# A minibinder on the basic face of an RNase P protein

The binder covered an arginine-rich surface of the ribonuclease P protein component from an Acidimicrobiia bacterium, where charged helices and loops surrounded a small nonpolar patch. Every structure and binding effect described here was a computational prediction, not a measurement.

Target sequence: MSASDDDKRRTGDHQCSSAPRPQKAVGLIERLRGRSTFARLRADGDRAEDGLLWVRHLPDPSAVAARVAYAVPRQLGSAVIRNKIRRRLREAVRELDRETPSGLAAGLYLIGTRRGIGRSNFADLRFSLAACLSELDRKAR

Starting binder, 79 residues: QSEEERMEEYLKEAEEQLLAEAAEEMGITVEEARANDDLFYDYIDKQSDRLPEEVLDYLEDLEIEDIFGEEILEAEENQ

Predicted starting complex, target first:
């Protein structure tokens, strides 16, 4: 008796609930992990580049969060230097997510650096990220 | 000893401890775990919820560079 008669919806469908779908909370950004997921982004991800950054993105319409990882190559410097760059990237992602009414689309993102990132300021980095995200959004339409 | 040197030592020690843990979990030697990136990074993925962020960031840098290889370097130089 664990299954409820109230829960049946349609023949031939998976069990559907009348409850509202979960919505992405404003500012919900999670860490992307998983070796196979990185490999999928390399093989199949949509690409965008602008100035200081590149982005690989896989849409996931069923996801409720943007899942983000950062490719900050060791050639850029010490772990301390790379951590500073990564903190700036995380802040830029949070800002752009909050400034957009619907936020970043749910799905998988790998954000990498390009030449000049070590000499950049936050505004330049944020501008490049916004340009990459705009290009990705245009491609998805 | 500089802060950068302390951080580098901390991260290398954390990596070595995780290699030993992975080897024990899988019933292989540390040398076998070190030689097999797929086994080691699968272990890291399983442990990710308990690891400090700076350790995860360091290991992910290594993992992403291994997977993307020359593409990461070419993207940096492609201008």
């Amino acid at each position: 008796m664990s299954a409820s008669d109230d829960d049946k919806r349609r023949t031939g469908d998976h069990q559907c609930s009348s409850a509202p779908r979960p919505q992405k909370a404003v500012g919900l950004i999670e860490r992307l992990r998983g070796r196979s997921t990185f490999a999928r982004l390399r093989a199949d991800g949509d690409r965008a580049e602008d100035g200081l950054l590149w982005v690989r993105h896989l849409p996931d319409p069923s996801a409720v969060a943007a899942r983000v990882a950062y490719a900050v190559p060791r050639q850029l410097g010490s772990a301390v230097i790379r951590n500073k760059i990564r903190r700036r990237l995380r802040e830029a992602v949070r800002e752009l997510d909050r400034e957009t009414p619907s936020g970043l689309a749910a799905g998988l993102y790998l954000i990498g650096t390009r030449r000049g990132i070590g000499r950049s300021n936050f505004a330049d980095l944020r501008f490049s990220l916004a340009a990459c995200l705009s290009e990705l959004d245009r491609k998805a339409r | 000893q500089s802060e950068e040197e302390r951080m580098e030592e901390y991260l290398k020690e954390a990596e070595e401890q995780l290699l030993a843990e992975a080897a024990e979990e899988m019933g292989i030697t540390v040398e076998e775990a070190r030689a097999n990136d797929d086994l080691f990074y699968d272990y890291i993925d399983k442990q990710s919820d308990r690891l400090p962020e700076e350790v995860l960031d360091y290991l992910e840098d290594l993992e992403i560079e291994d997977i993307f290889g020359e593409e990461i370097l070419e993207a940096e130089e492609n201008q």

Each variant carried substitutions in the binder and was compared with the incumbent, the best design up to that point.

## Helix 1 and the edges of the site

L11S replaced a helix 1 leucine that only grazed target A79. The change decreased predicted affinity. Serine made no steady target contact, although binder I72 gained packing against target A71. The contacts did not explain the loss, but leucine may have supported the binder's own fold.

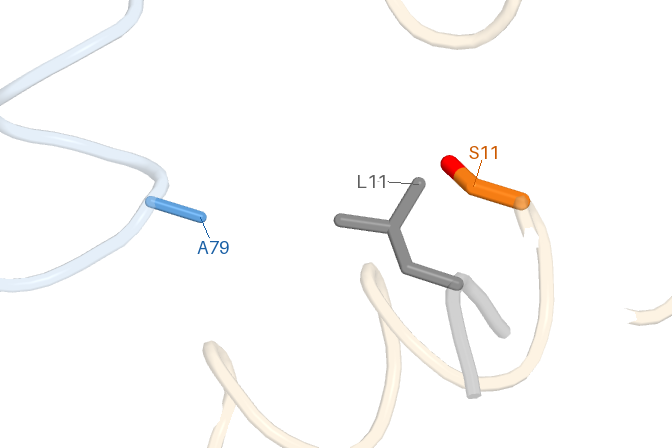
L11S near target A79, with the old side chain gray, the new one orange and target residues blue. Dashes in these pictures mark polar contacts in a single prediction; only those that persist from model to model count as bonds in the text.

E8N replaced a glutamate that hydrogen-bonded to the backbone of target A79. Modelled binding came out level with the incumbent. Asparagine held no lasting contact, suggesting that this bond contributed little.

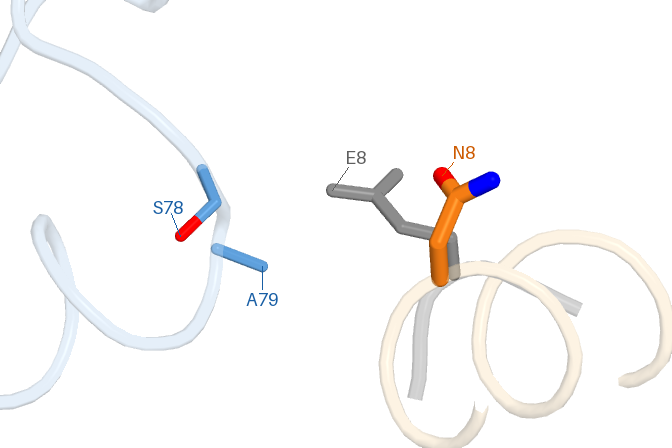
E8N beside target S78 and A79.

In helix 4, E65T removed a glutamate that packed against target R74, salt-bridged to it and hydrogen-bonded to its backbone. The predicted effect on binding was neutral. Threonine kept none of these interactions, which perhaps were too exposed to water to be worth much.

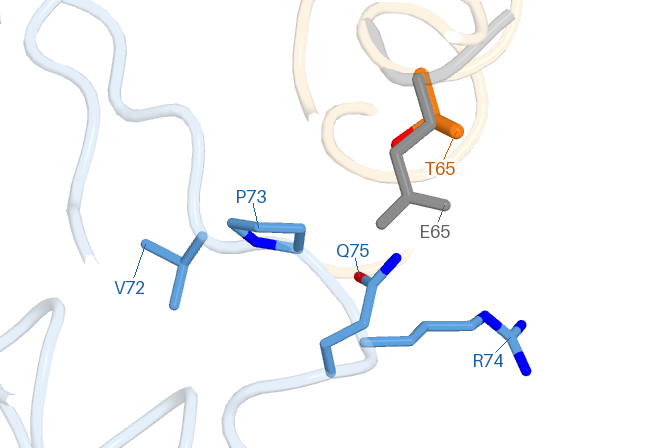
E65T with target V72, P73, R74 and Q75.

E8V came with S48D, in helix 3, where serine had hydrogen-bonded to target R33. According to the model, the pair left binding about the same. Valine lost the bond to target A79, while aspartate formed a salt bridge with R33. Binder E60 gained contacts with target A69 and Y70, but binder D38 and Y41 let go of target R35, so gains and losses may have cancelled.

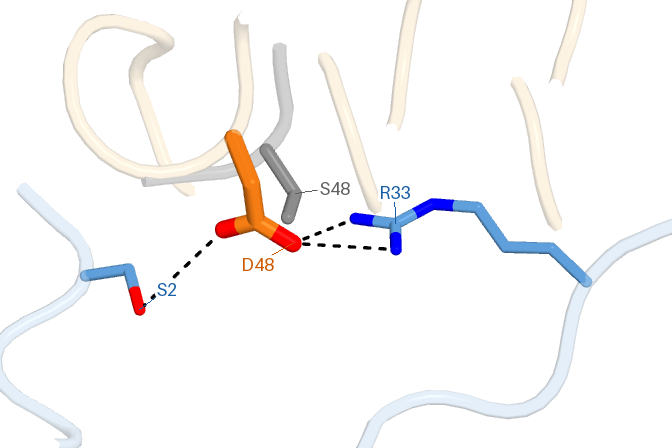
S48D with target S2 and R33, the old binder overlaid on the new pose.

E4K and D66F replaced two acids: E4 had hydrogen-bonded to target S78 and packed against S78 and V80, while D66 had salt-bridged to target R35. Together they lowered predicted affinity. The pose shifted, lysine found no steady partner, and phenylalanine merely packed against R35. Losing negative charge against so basic a surface was a plausible cause, though neither substitution was tested alone.

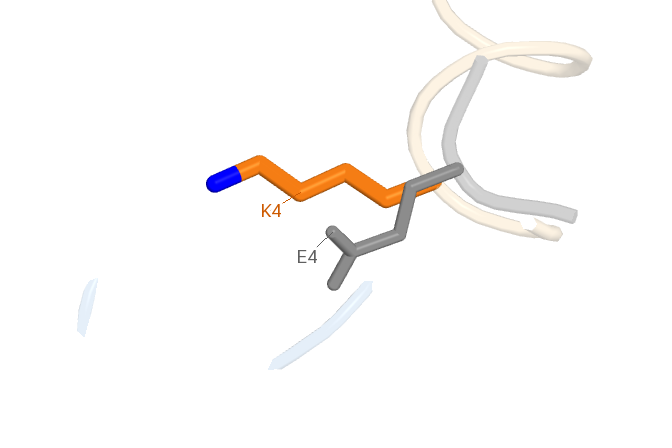
E4K, with the old binder overlaid on the new pose and no target residue close enough to draw.

E4D shortened the same helix 1 acid, and L62T replaced a helix 4 leucine lying against target R74. Computed binding was on a par with the incumbent. Aspartate preserved the contacts with target S78 and V80, and threonine hydrogen-bonded to R74, so both apparently made adequate stand-ins.

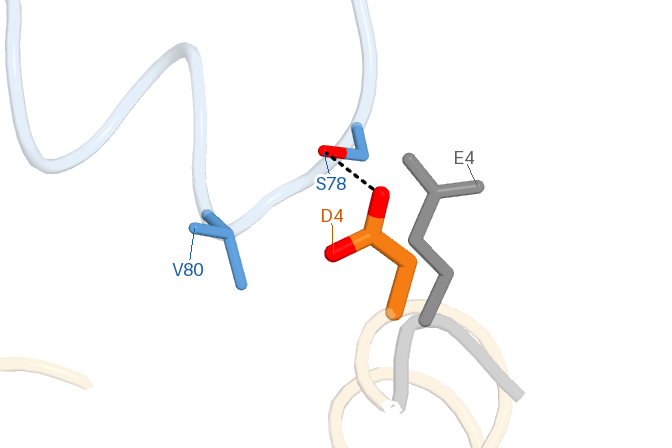
E4D with target S78 and V80, the old binder overlaid on the new pose.

## Along helix 4

E53Q neutralized a glutamate that salt-bridged to target R90. This was predicted to be unfavorable for binding. Glutamine still packed against R90, and since it was nearly the same size, the missing charge was the likely reason.

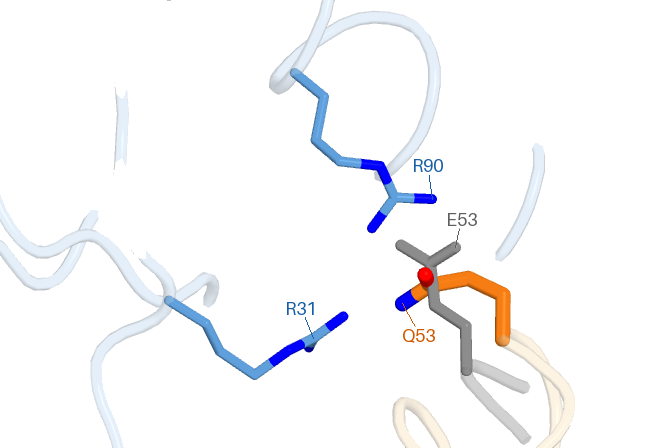
E53Q with target R31 and R90.

E8I was combined with E76R, near the end of helix 4. The old glutamates had bonded to the backbone of target A79 and, through E76's own backbone, to target R115. In the model, the pair decreased binding. Isoleucine had no steady contact, arginine only brushed target Q75, and binder E4 slipped off target V80. Repulsion from target R114 and R115 may have contributed, but the two substitutions could not be separated.

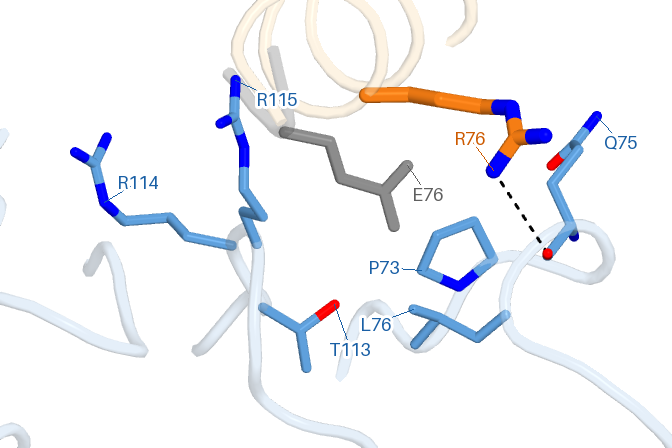
E76R with target P73, Q75, L76, T113, R114 and R115.

I67R and F68Q replaced neighboring nonpolar residues, I67 lying against target R35 and F38, and F68 against target R42 and L110. Predicted affinity fell sharply. The variant could not be placed on the target with confidence, so its contacts were unknown. The pair probably disrupted the nonpolar center of the interface while adding positive charge among arginines.

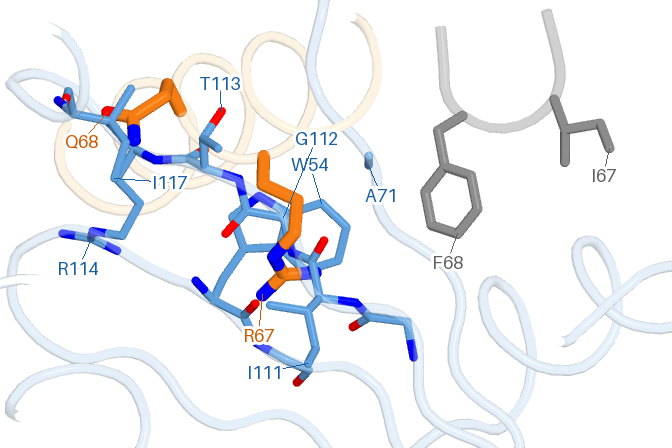
I67R and F68Q overlaid on the earlier pose, with target residues including W54, A71 and L110.

E76D shortened the glutamate whose backbone bonded to target R115. Modelled binding matched the incumbent's. Aspartate hydrogen-bonded to target Q75 instead, and binder I67 gained packing against target A39. One peripheral bond seemed to serve about as well as another.

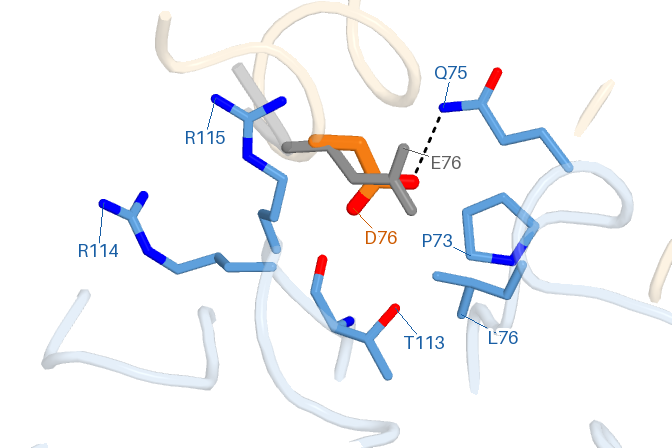
E76D with target P73, Q75, L76, T113, R114 and R115.

E60Q neutralized a glutamate that salt-bridged to target R31. The predicted effect was favorable, and this variant became the incumbent. Glutamine hydrogen-bonded to R31 and to the backbone of target L32, and packed against target F38. Unlike a carboxylate, its amide could donate hydrogen bonds as well as accept them, and it probably cost less to bury beside an aromatic ring.

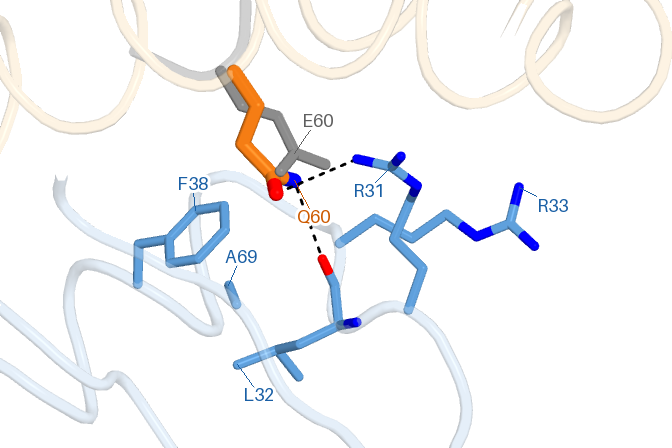
E60Q with target R31, L32, R33, F38 and A69.

## Around target R35 and out to the rim

On the Q60 background, E8Y replaced a glutamate that no longer had a steady contact, and D45N replaced a helix 3 aspartate that skimmed target R33, G34 and R35. The model showed a large decrease in binding. Tyrosine found no stable partner, asparagine packed against R33, and the backbone of binder A75 bonded to target R114. These contacts did not explain so large a loss. Reduced long-range attraction or the bulk of tyrosine might have been responsible.

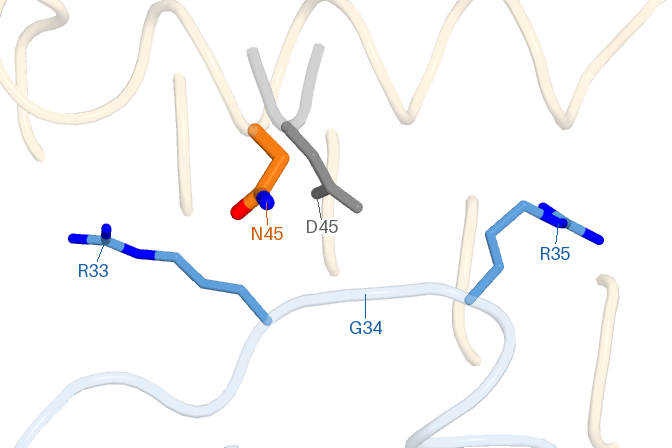
D45N with target R33, G34 and R35.

D38E lengthened a helix 3 aspartate that salt-bridged to target R35. Predicted affinity was essentially unchanged. Glutamate made only glancing contact with R35, suggesting that this bridge was dispensable, at least with the charge retained.

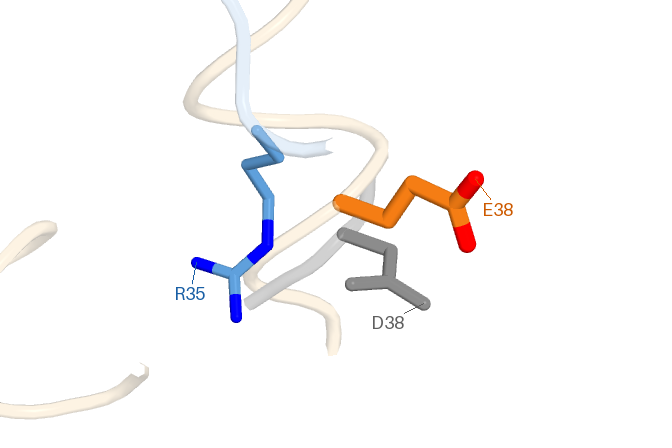
D38E beside target R35.

I64F and I67K altered the middle of helix 4. I64 had packed against target F38 and L110, while I67 had packed against target R35 and F38 and bonded through its backbone to target R42. Computed binding was a loss relative to the incumbent. The binder took a different pose, with phenylalanine against R35 and F38 and lysine against target R74. Extra bulk, positive charge or both may have dislodged the helix.

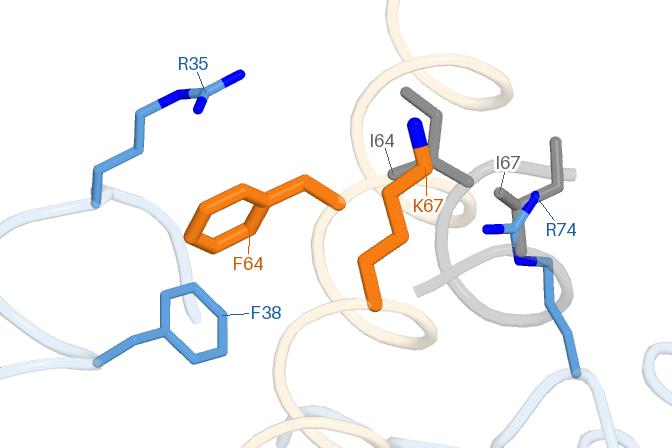
I64F and I67K with target R35, F38 and R74, the old binder overlaid on the new pose.

E8D shortened the unengaged helix 1 glutamate, and E63L replaced a helix 4 glutamate lying against target R35 and F38. The pair was predicted to favor binding, and both were carried forward. Aspartate restored the hydrogen bond to the backbone of target A79, and leucine kept the packing against R35 and F38. Elsewhere, binder E53 reached target R31 and binder F68 reached target L41, while binder Y41 and I67 left R35 and binder E71 lost its bridge to target R42. Leucine plausibly suited the aromatic ring better than an acid did, but neither substitution could be credited alone.

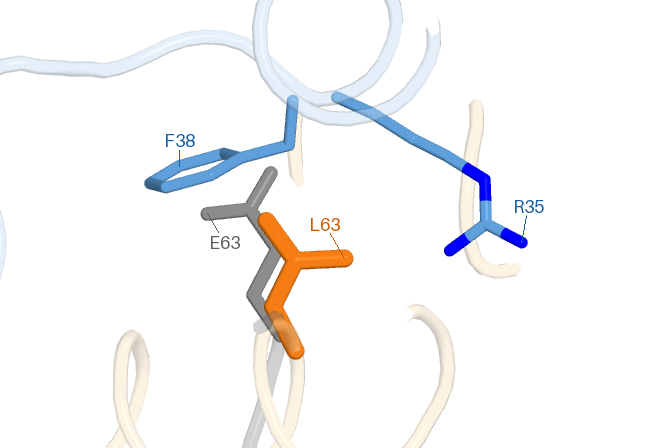
E63L with target R35 and F38, the old binder overlaid on the new pose.

L73R replaced a leucine that grazed target Q75, and E76L replaced a glutamate that now packed against target P73 and Q75 and hydrogen-bonded to Q75. According to the model, binding stayed about the same. Arginine made no steady contact, leucine rested against target Q75 and R114, and binder E53 lost its bridge to target R31. This end of the helix appeared fairly tolerant.

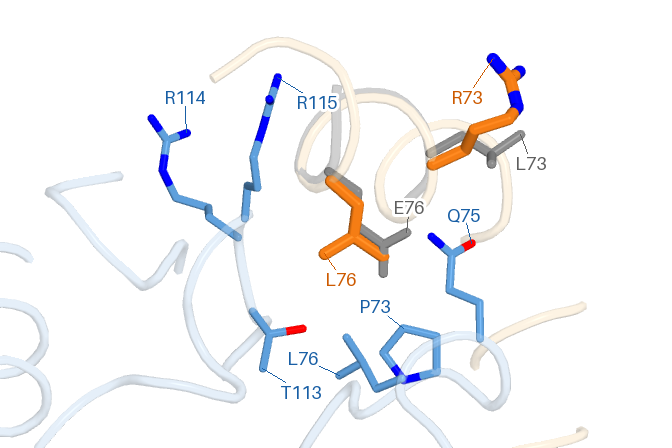
L73R and E76L with target P73, Q75, L76, T113, R114 and R115.

## The interface as a whole

The best design combined E8D, E60Q and E63L. Its predicted binding was far better than the starting binder's, and its interface was modelled with confidence.

Final binder: QSEEERMDEYLKEAEEQLLAEAAEEMGITVEEARANDDLFYDYIDKQSDRLPEEVLDYLQDLLIEDIFGEEILEAEENQ

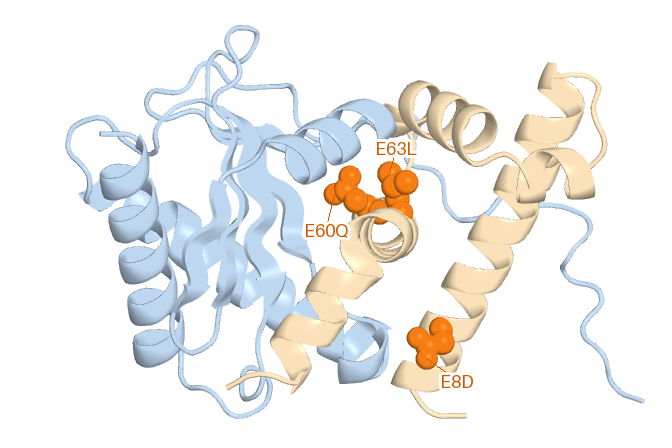
The final complex, with the target pale blue, the binder pale orange and side chains that differ from the start as orange spheres.

The predictions favored a nonpolar center ringed by acids. Binder L63, I64 and F68 covered target F38, with I64 and F68 also reaching target L110 and I67 lying against target R42. At the border of this patch, a neutral amide at binder position 60 did better than an acid.

Farther out, the predictions favored negative charge at binder position 53, facing target R90. Binder D57 and D61 also bridged target arginines, including R86, but were never varied. Small acids at binder positions 4 and 8 fitted against target S78 to V80, and leucine beat serine at position 11. Binder positions 62, 65 and 73 accepted substitutions, as did position 76 with aspartate or leucine.

The changes to avoid, judging from paired substitutions, were positive charge at binder positions 4, 67 and 76, disruption of the I64, I67 and F68 cluster, and E8Y together with D45N.